User: The target is Drosophila melanogaster small ribosomal subunit protein eS19A: PGVTVKDIDQHAVTKAVAVFLKKTGKLKVPDQMDIVKTAKFKELAPYDPDWFYVRCASILRHLYHRSPAGVGSITKIYGGRKRNGVHPSHFCRAADGAARKALQALEHARLVEKHPDGGRKLSSIGQRDLDRIANQIVFKQRDAAKQTGPIVISK

The starting binder is this nanobody, numbered sequentially along its chain: EVQLVESGGGLVQPGGSLTLSCAASGFTVDVYQMAWYRQAPGKKRELVAFISITDRIKYMDSVKGRFTISRDNAKNSVYLQMNSLRAEDTAVYYCAALDMINWRESWGQGTLVTVSS

Predicted complex (target, then binder):
């Protein structure tokens, strides 16, 4: 199988990884502390533990593409902060805390590890799990294409 | 470009039923958190129900047992089945989609539900 996470749509990969993380129960989901810090965001996006699983999955995908990566670099990606702003928004600060908690949870689950030269990288377990998930997505896509090909079968 | 179009609102008597629909384009409904909100005149917008990307569903307390949210991936649509409607359910109902990777939200135009005898 020559298919990797890099070959697949970001939302599909992130969903599949989030579902995997939730199903296996490997992650310790924090309480609502980081969600309280995003209160202005809360009006439009209700709190749910799936939010945390999605954040963890997105970090794993990021580390798959670029590893090792610094904690600051990772938190900046998910902060939504405008560059060159005078002050970062409260939304950006809350996202920093959530990203740090996600990295801690991923380290405890052994999917992410500290790099000797600083920052974080995927563990061998993390790499294998993401590769497997990517293959599963591609297999489902190819299987769906067979059903829509020369023979149209409906139930 | 993410677009959400609600339909199915209208006037209904107390105790009646309505089905609201939300047709999505520009994304697939199974990779976003999808929700229904409502706003009655002079009140703040409030969450009615949501369905997460892992199919977790929550309802506000006052609609539990009466409303059902569902997602149809084949039609790329989300529904709100509203039964046993009450006058206090009168509001403009909005479909919302949250891109949880990019922290961006999209809203429909809203559909009016009036519950009156």
């Amino acid at each position: 199988p020559g298919v990797t996470v890099k070959d697949i749509d970001q939302h599909a990969v992130t969903k599949a990884v989030a579902v995997f993380l939730k199903k296996t129960g490997k992650l310790k989901v924090p309480d609502q502390m980081d969600i309280v810090k995003t209160a202005k965001f809360k009006e439009l996006a209700p709190y749910d533990p799936d939010w945390f699983y999605v954040r963890c999955a997105s970090i794993l995908r990021h580390l798959y593409h670029r590893s090792p990566a610094g904690v600051g670099s990772i938190t900046k990606i998910y902060g939504g902060r405008k560059r060159n702003g005078v002050h970062p928004s409260h939304f950006c600060r809350a996202a920093d805390g959530a990203a740090r908690k996600a990295l801690q949870a991923l380290e405890h689950a052994r999917l992410v590890e500290k790099h000797p030269d600083g920052g974080r990288k995927l563990s061998s377990i993390g790499q294998r799990d993401l590769d497997r998930i990517a293959n599963q997505i591609v297999f489902k896509q190819r299987d769906a294409a067979k059903q829509t090909g020369p023979i149209v079968i409906s139930k | 470009e993410v677009q959400l179009v609600e339909s199915g609102g209208g006037l209904v008597q107390p105790g009646g039923s309505l089905t609201l629909s939300c047709a999505a384009s520009g994304f697939t409904v199974d990779v976003y958190q999808m929700a229904w909100y409502r706003q009655a005149p002079g009140k703040k917008r409030e969450l009615v129900a949501f369905i997460s990307i892992t199919d977790r569903i929550k309802y506000m307390d006052s609609v539990k047992g009466r409303f059902t949210i569902s997602r149809d991936n084949a039609k790329n649509s989300v529904y709100l089945q509203m039964n046993s409607l009450r006058a206090e359910d009168t509001a403009v109902y909005y479909c919302a989609a949250l891109d949880m990777i990019n922290w961006r939200e999209s809203w429909g135009q809203g559909t009016l539900v009036t519950v009156s005898s």

Advisor: All structures and effects on binding described here come from computer prediction, not laboratory measurement.

User: Real talk, is S52N in the binder bad news for binding?

Advisor: Probably, yes: predicted binding seems to suffer. In CDR2, S52 hydrogen-bonds to the target's D50 and rests against it. Asparagine bonds to both D48 and D50 of the target, but the binder shifts, and its F50 loses contact with D48. The starting sequence remains the working design.

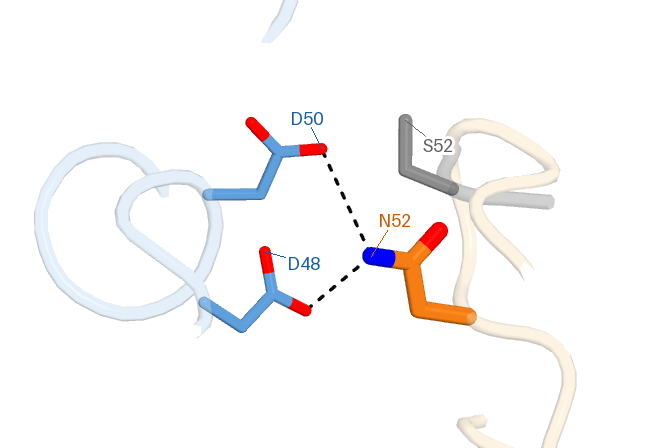
S52N beside target D48 and D50, with the old side chain gray, the new one orange and the target residues blue. Only one of the repeated predictions is pictured each time, with dashes for its possible hydrogen bonds; the description keeps to bonds found in a majority of the models.

User: Up, down, or flat: binding after V31Y?

Advisor: Down, as modelled. V31 in CDR1 lies against the target's helical H11 and K15. Tyrosine also reaches the neighbouring A12, but the pose changes and binder S52 loses target D50, which may outweigh the gain. The working design keeps valine.

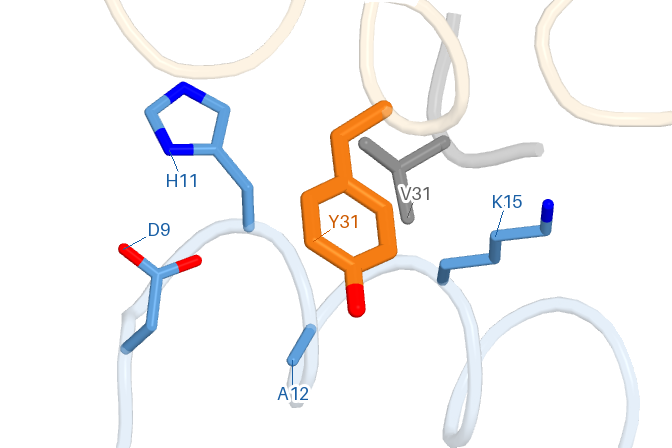
V31Y with target D9, H11, A12 and K15.

User: Does the mutant with L98I, D99H and W103S weaken or strengthen association with the target?

Advisor: It is predicted to weaken it, so it is dropped. These CDR3 residues cover a broad area: L98 touches target F41 and A45, D99 hydrogen-bonds to target H11, and W103 meets target T38, F41, W51 and F91. The mutant cannot be placed reliably, and no single mutation can be blamed.

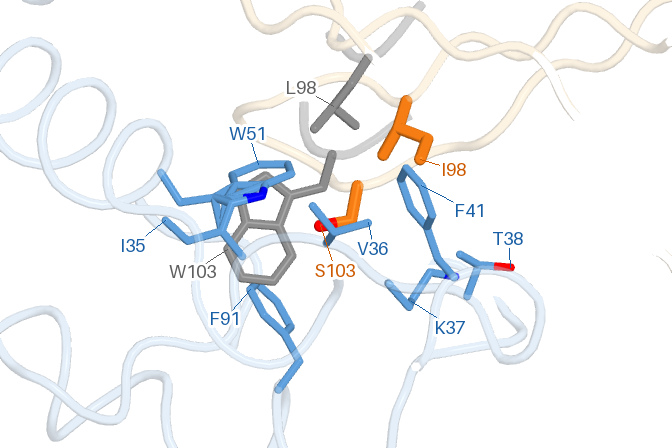
W103S and L98I with target residues including T38, F41, W51 and F91.

User: Are V31D, Y32A and W103F together bad news?

Advisor: Yes, predicted binding suffers badly, and none is kept. Binder V31 and Y32 both lean on target H11, while W103 contacts several target aromatics. Adding a charge and shrinking two side chains may erode that packing, but there is no dependable pose to confirm it.

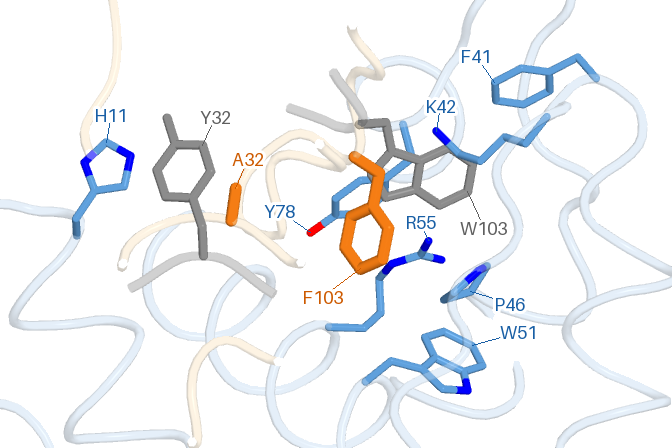
W103F and Y32A with target residues including H11, F41 and W51.

User: Up, down, or flat after Q33L, R56Y and K58N?

Advisor: Up in the prediction, and this becomes the working design. In CDR2, R56 forms a salt bridge with target D48 but also sits near the positive target K22. Tyrosine gives up both the bridge and the repulsion while staying against target P49. Binder position 33 only grazes the target before and after, and 58 goes from faint contact to nothing steady. Charge relief may help, but the three effects cannot be separated.

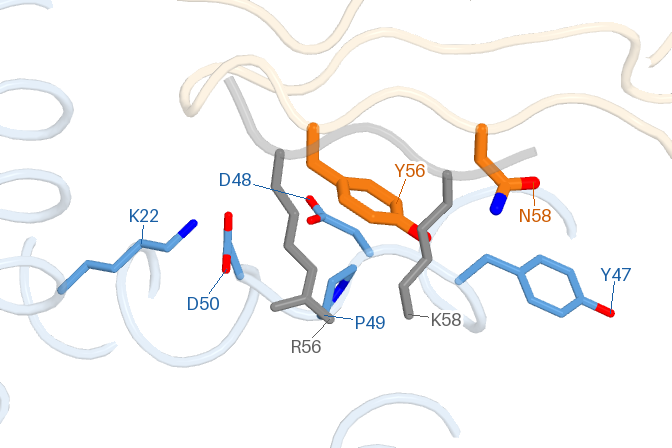
R56Y and K58N with target K22 and Y47 through D50.

User: Does V31Y weaken or strengthen association on this background?

Advisor: It weakens the computed association and is set aside. Tyrosine again adds target A12 to valine's contacts with H11 and K15, and again the binder moves, bringing its L33 and A35 onto target F41. Perhaps the ring fits here only by disturbing the wider interface.

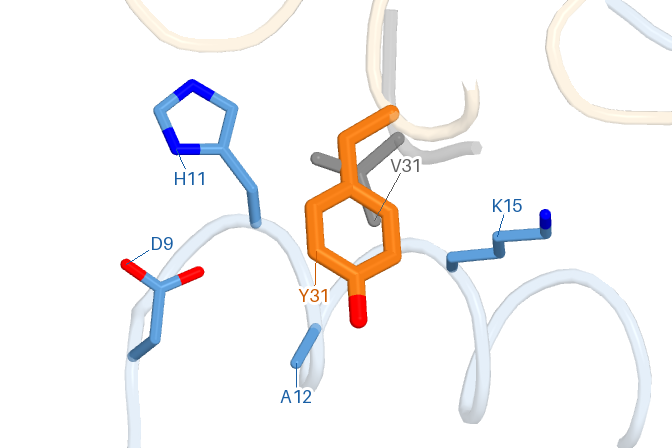
V31Y beside target D9, H11, A12 and K15.

User: Is L33R bad news for binding?

Advisor: No, mildly good news: predicted binding rises slightly, and R33 joins the working design. Leucine in this CDR1 position only brushes target L44 and D48, whereas arginine makes a salt bridge with D48. As the pose adjusts, binder S52 hydrogen-bonds to D48 and the backbone of binder I53 to target D50. A long, positive side chain seems to suit this acidic patch from here.

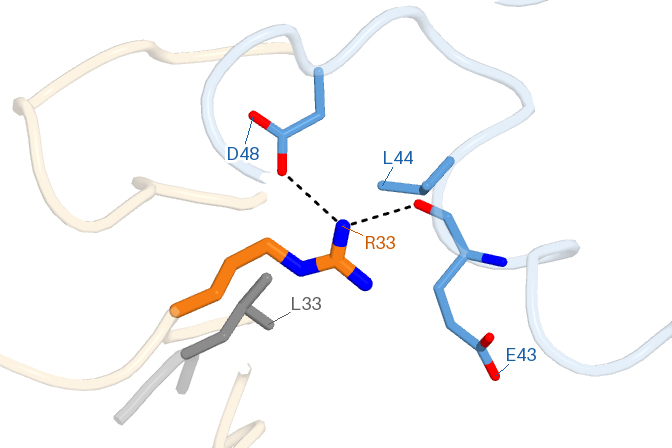
L33R with target E43, L44 and D48.

User: Up, down, or flat with I101Y?

Advisor: Down, by prediction, so isoleucine stays. I101 in CDR3 nestles against Q10, H11 and T14 on a target helix. Tyrosine gains a hydrogen bond to Q10 but loses the other two residues, suggesting that a compact, branched side chain fits this surface better.

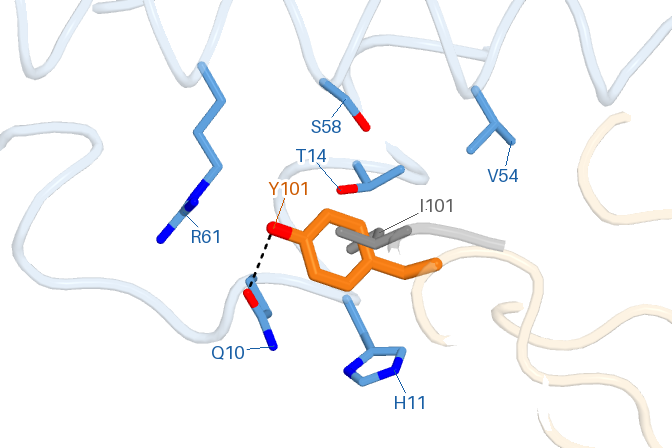
I101Y with target residues including Q10, H11 and T14.

User: Does combining I53V, N58K and W103F weaken or strengthen association?

Advisor: Neither: modelled binding is about the same, and the working design stands. V53 preserves isoleucine's contacts with target K15, V54 and D50. K58 still touches target P46 but lacks asparagine's hydrogen bond to the target's Y47 backbone. F103 trades target W51 for K42 and R55. Gains and losses may be cancelling.

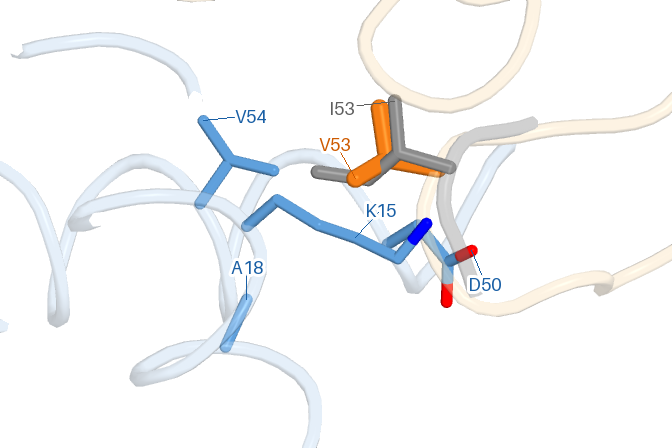
I53V with target K15, A18, D50 and V54.

User: Is I53V alone bad news?

Advisor: Yes, expected binding suffers, so I53 remains. This CDR2 isoleucine packs against target K15 and V54, with a backbone hydrogen bond to target D50. Valine, one carbon smaller, merely skims the surface in a shifted pose, and binder R33 loses its salt bridge. Since valine holds its contacts in the preceding mutant, its cost appears to depend on the other residues present.

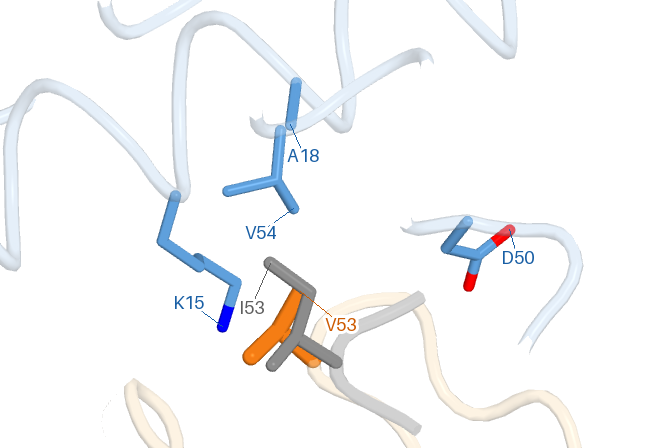
I53V beside target K15, A18, D50 and V54.

User: Up, down, or flat for S52N with R33 present?

Advisor: Predicted binding goes down, and serine stays. Both side chains hydrogen-bond to target D48 and D50, so local contacts don't explain it. The binder does move, losing the R33 salt bridge and the I53 backbone bond to D50, possibly to make room for the larger amide.

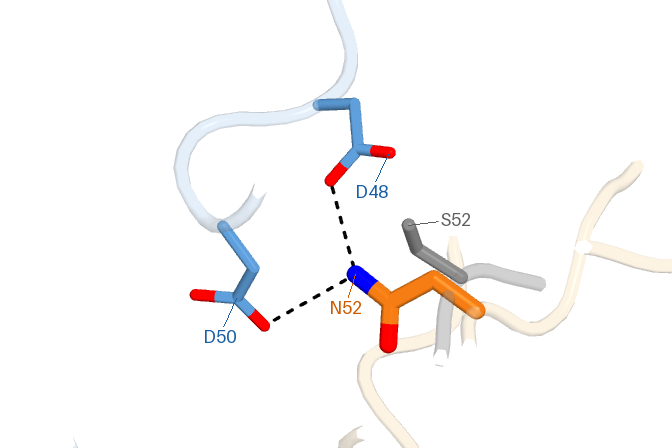
S52N with target D48 and D50.

User: And with R33 present, does V31Y weaken or strengthen association?

Advisor: It strengthens it in the prediction, and Y31 enters the working design. As before, tyrosine covers target A12 as well as H11 and K15, but now the pose holds. Only L33R separates this background from that of the previous V31Y mutant, so arginine may anchor the binder well enough for the extra packing to pay off.

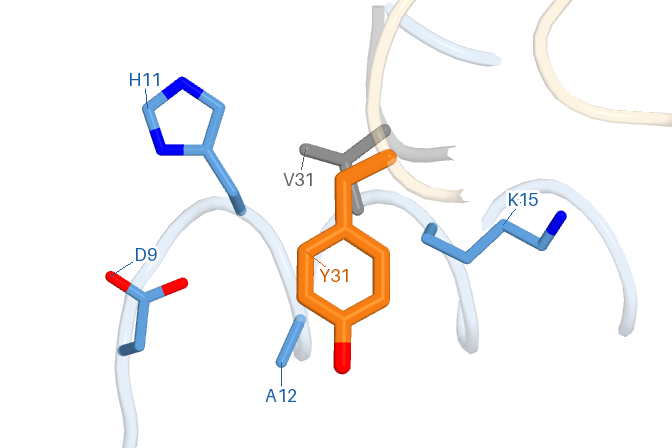
V31Y near target D9, H11, A12 and K15.

User: Real talk, is R33S bad news?

Advisor: Yes, computed binding drops sharply, so R33 is retained. Serine replaces the salt bridge to target D48 with a hydrogen bond. The binder repositions, and its S52 loses its bond to D48 and its packing against target D50. That supports an anchoring role for arginine.

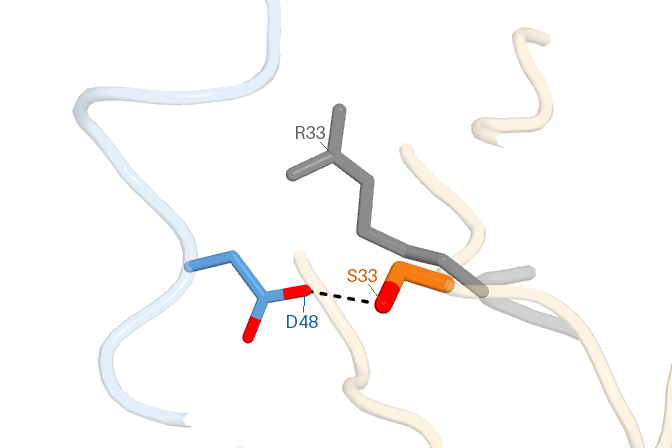
R33S with target D48.

User: Up, down, or flat after Y31P, Y56R and N58K?

Advisor: Far down, as predicted binding goes, and all are discarded. P31 keeps target H11 and K15 but misses A12. R56 exchanges tyrosine's packing along target Y47, D48 and P49 for a salt bridge to D48, and K58 loses the hydrogen bond to the Y47 backbone. Any of these could contribute.

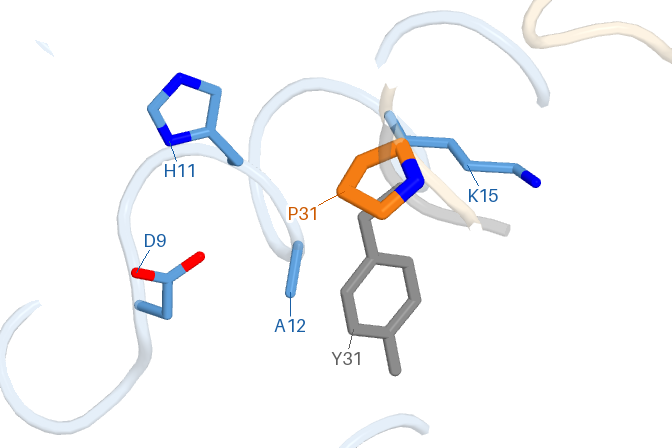
Y31P with target D9, H11, A12 and K15.

User: Does N58I weaken or strengthen association?

Advisor: It greatly weakens the modelled association, so N58 stays. Asparagine hydrogen-bonds to the backbone of Y47 in a target loop. Isoleucine's side chain cannot, and it settles against target D48 instead. The pose shifts and binder S52 and I53 lose hydrogen bonds to the acidic patch, which suggests that a branched, nonpolar group is disruptive here.

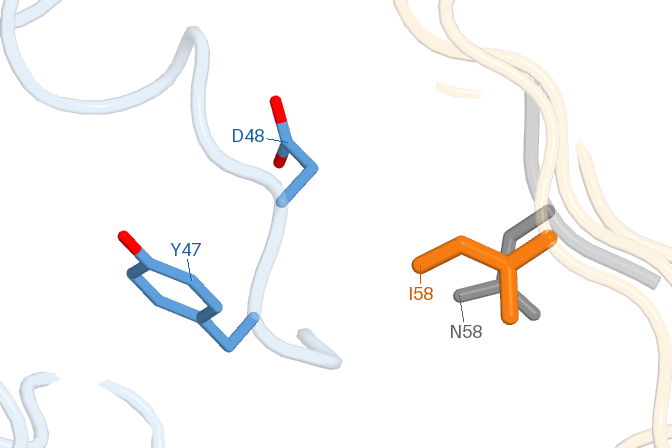
N58I with target Y47 and D48.

User: Is Y56V bad news for binding?

Advisor: Yes, binding is expected to suffer, and the mutation is dropped. Tyrosine lies along target Y47, D48 and P49, while valine makes only glancing contact with target K22 and D50. Binder R33 also switches its salt bridge from D48 to target E43. Valine seems too small to cover the loop.

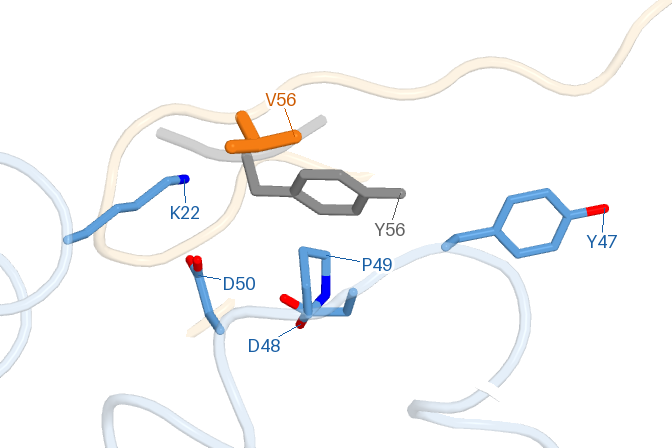
Y56V with target K22 and Y47 through D50.

User: Up, down, or flat with F50K, S52K and I101T?

Advisor: Steeply down in the prediction, leaving the working design unchanged. F50 normally rests on target P46 and D48, S52 bonds to D48, and I101 fits against target Q10, H11 and T14. Lysines might look suited to an acidic patch, but no trustworthy pose emerges, so contacts cannot pinpoint the cause.

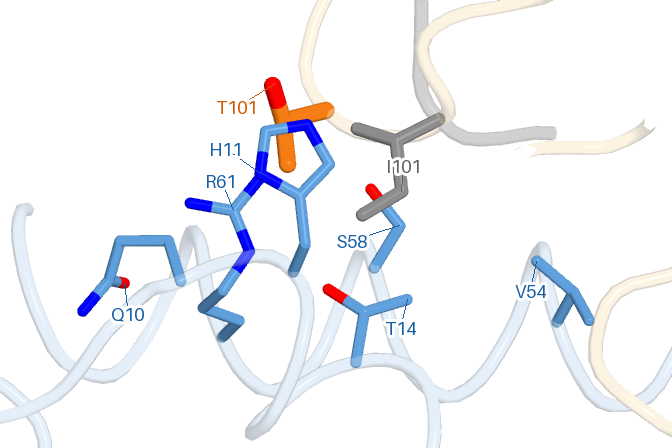
I101T with target residues including Q10, H11 and T14.

User: Does Y56S weaken or strengthen association?

Advisor: It weakens predicted association, so Y56 is kept. Serine hydrogen-bonds to target K22 and D50 but gives up the ring's packing on the target's Y47 to P49 stretch, and binder R33 and S52 lose their bonds to D48. As with valine, covering that loop appears to help hold neighbouring contacts in place.

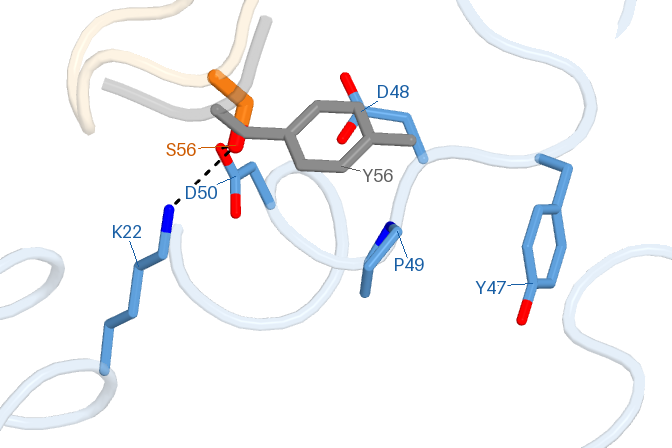
Y56S with target K22 and Y47 through D50.

User: Which design comes out best overall?

Advisor: The working design carrying V31Y, Q33R, R56Y and K58N relative to the start: EVQLVESGGGLVQPGGSLTLSCAASGFTVDYYRMAWYRQAPGKKRELVAFISITDYINYMDSVKGRFTISRDNAKNSVYLQMNSLRAEDTAVYYCAALDMINWRESWGQGTLVTVSS

It is predicted to bind far better than the starting nanobody, with moderate confidence in the modelled interface.

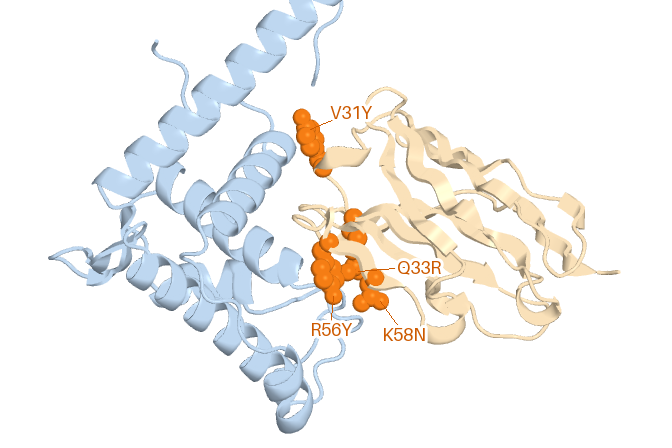
The whole final complex, with the target pale blue, the binder pale orange and side chains that differ from the start as orange spheres.

User: What does this target want from a binder?

Advisor: The predictions favor a grip on two areas. Along the target's P46 to D50 stretch, they favor a binder with arginine at 33 to pair with D48, a small hydrogen-bonding serine at 52, a tyrosine ring at 56 to cover the loop, and asparagine at 58 to reach its backbone. Binder L47 and F50 add packing, and T54 hydrogen-bonds to target K22 and D50, though these three are never varied alone.

On the target helix around H11 and K15, the predictions favor close packing from binder isoleucines at 53 and 101, plus tyrosine at 31, which helps only with R33 present. Binder D30 pairs with K15, D99 hydrogen-bonds to H11, and M100 rests on the target's nearby W51 and V54.

They disfavor serine at binder position 33, asparagine at 52, valine as a lone change at 53, small side chains at 56, isoleucine at 58 and tyrosine at 101. Above all, they argue against gaining a local contact at the cost of the bonds around target D48 and D50.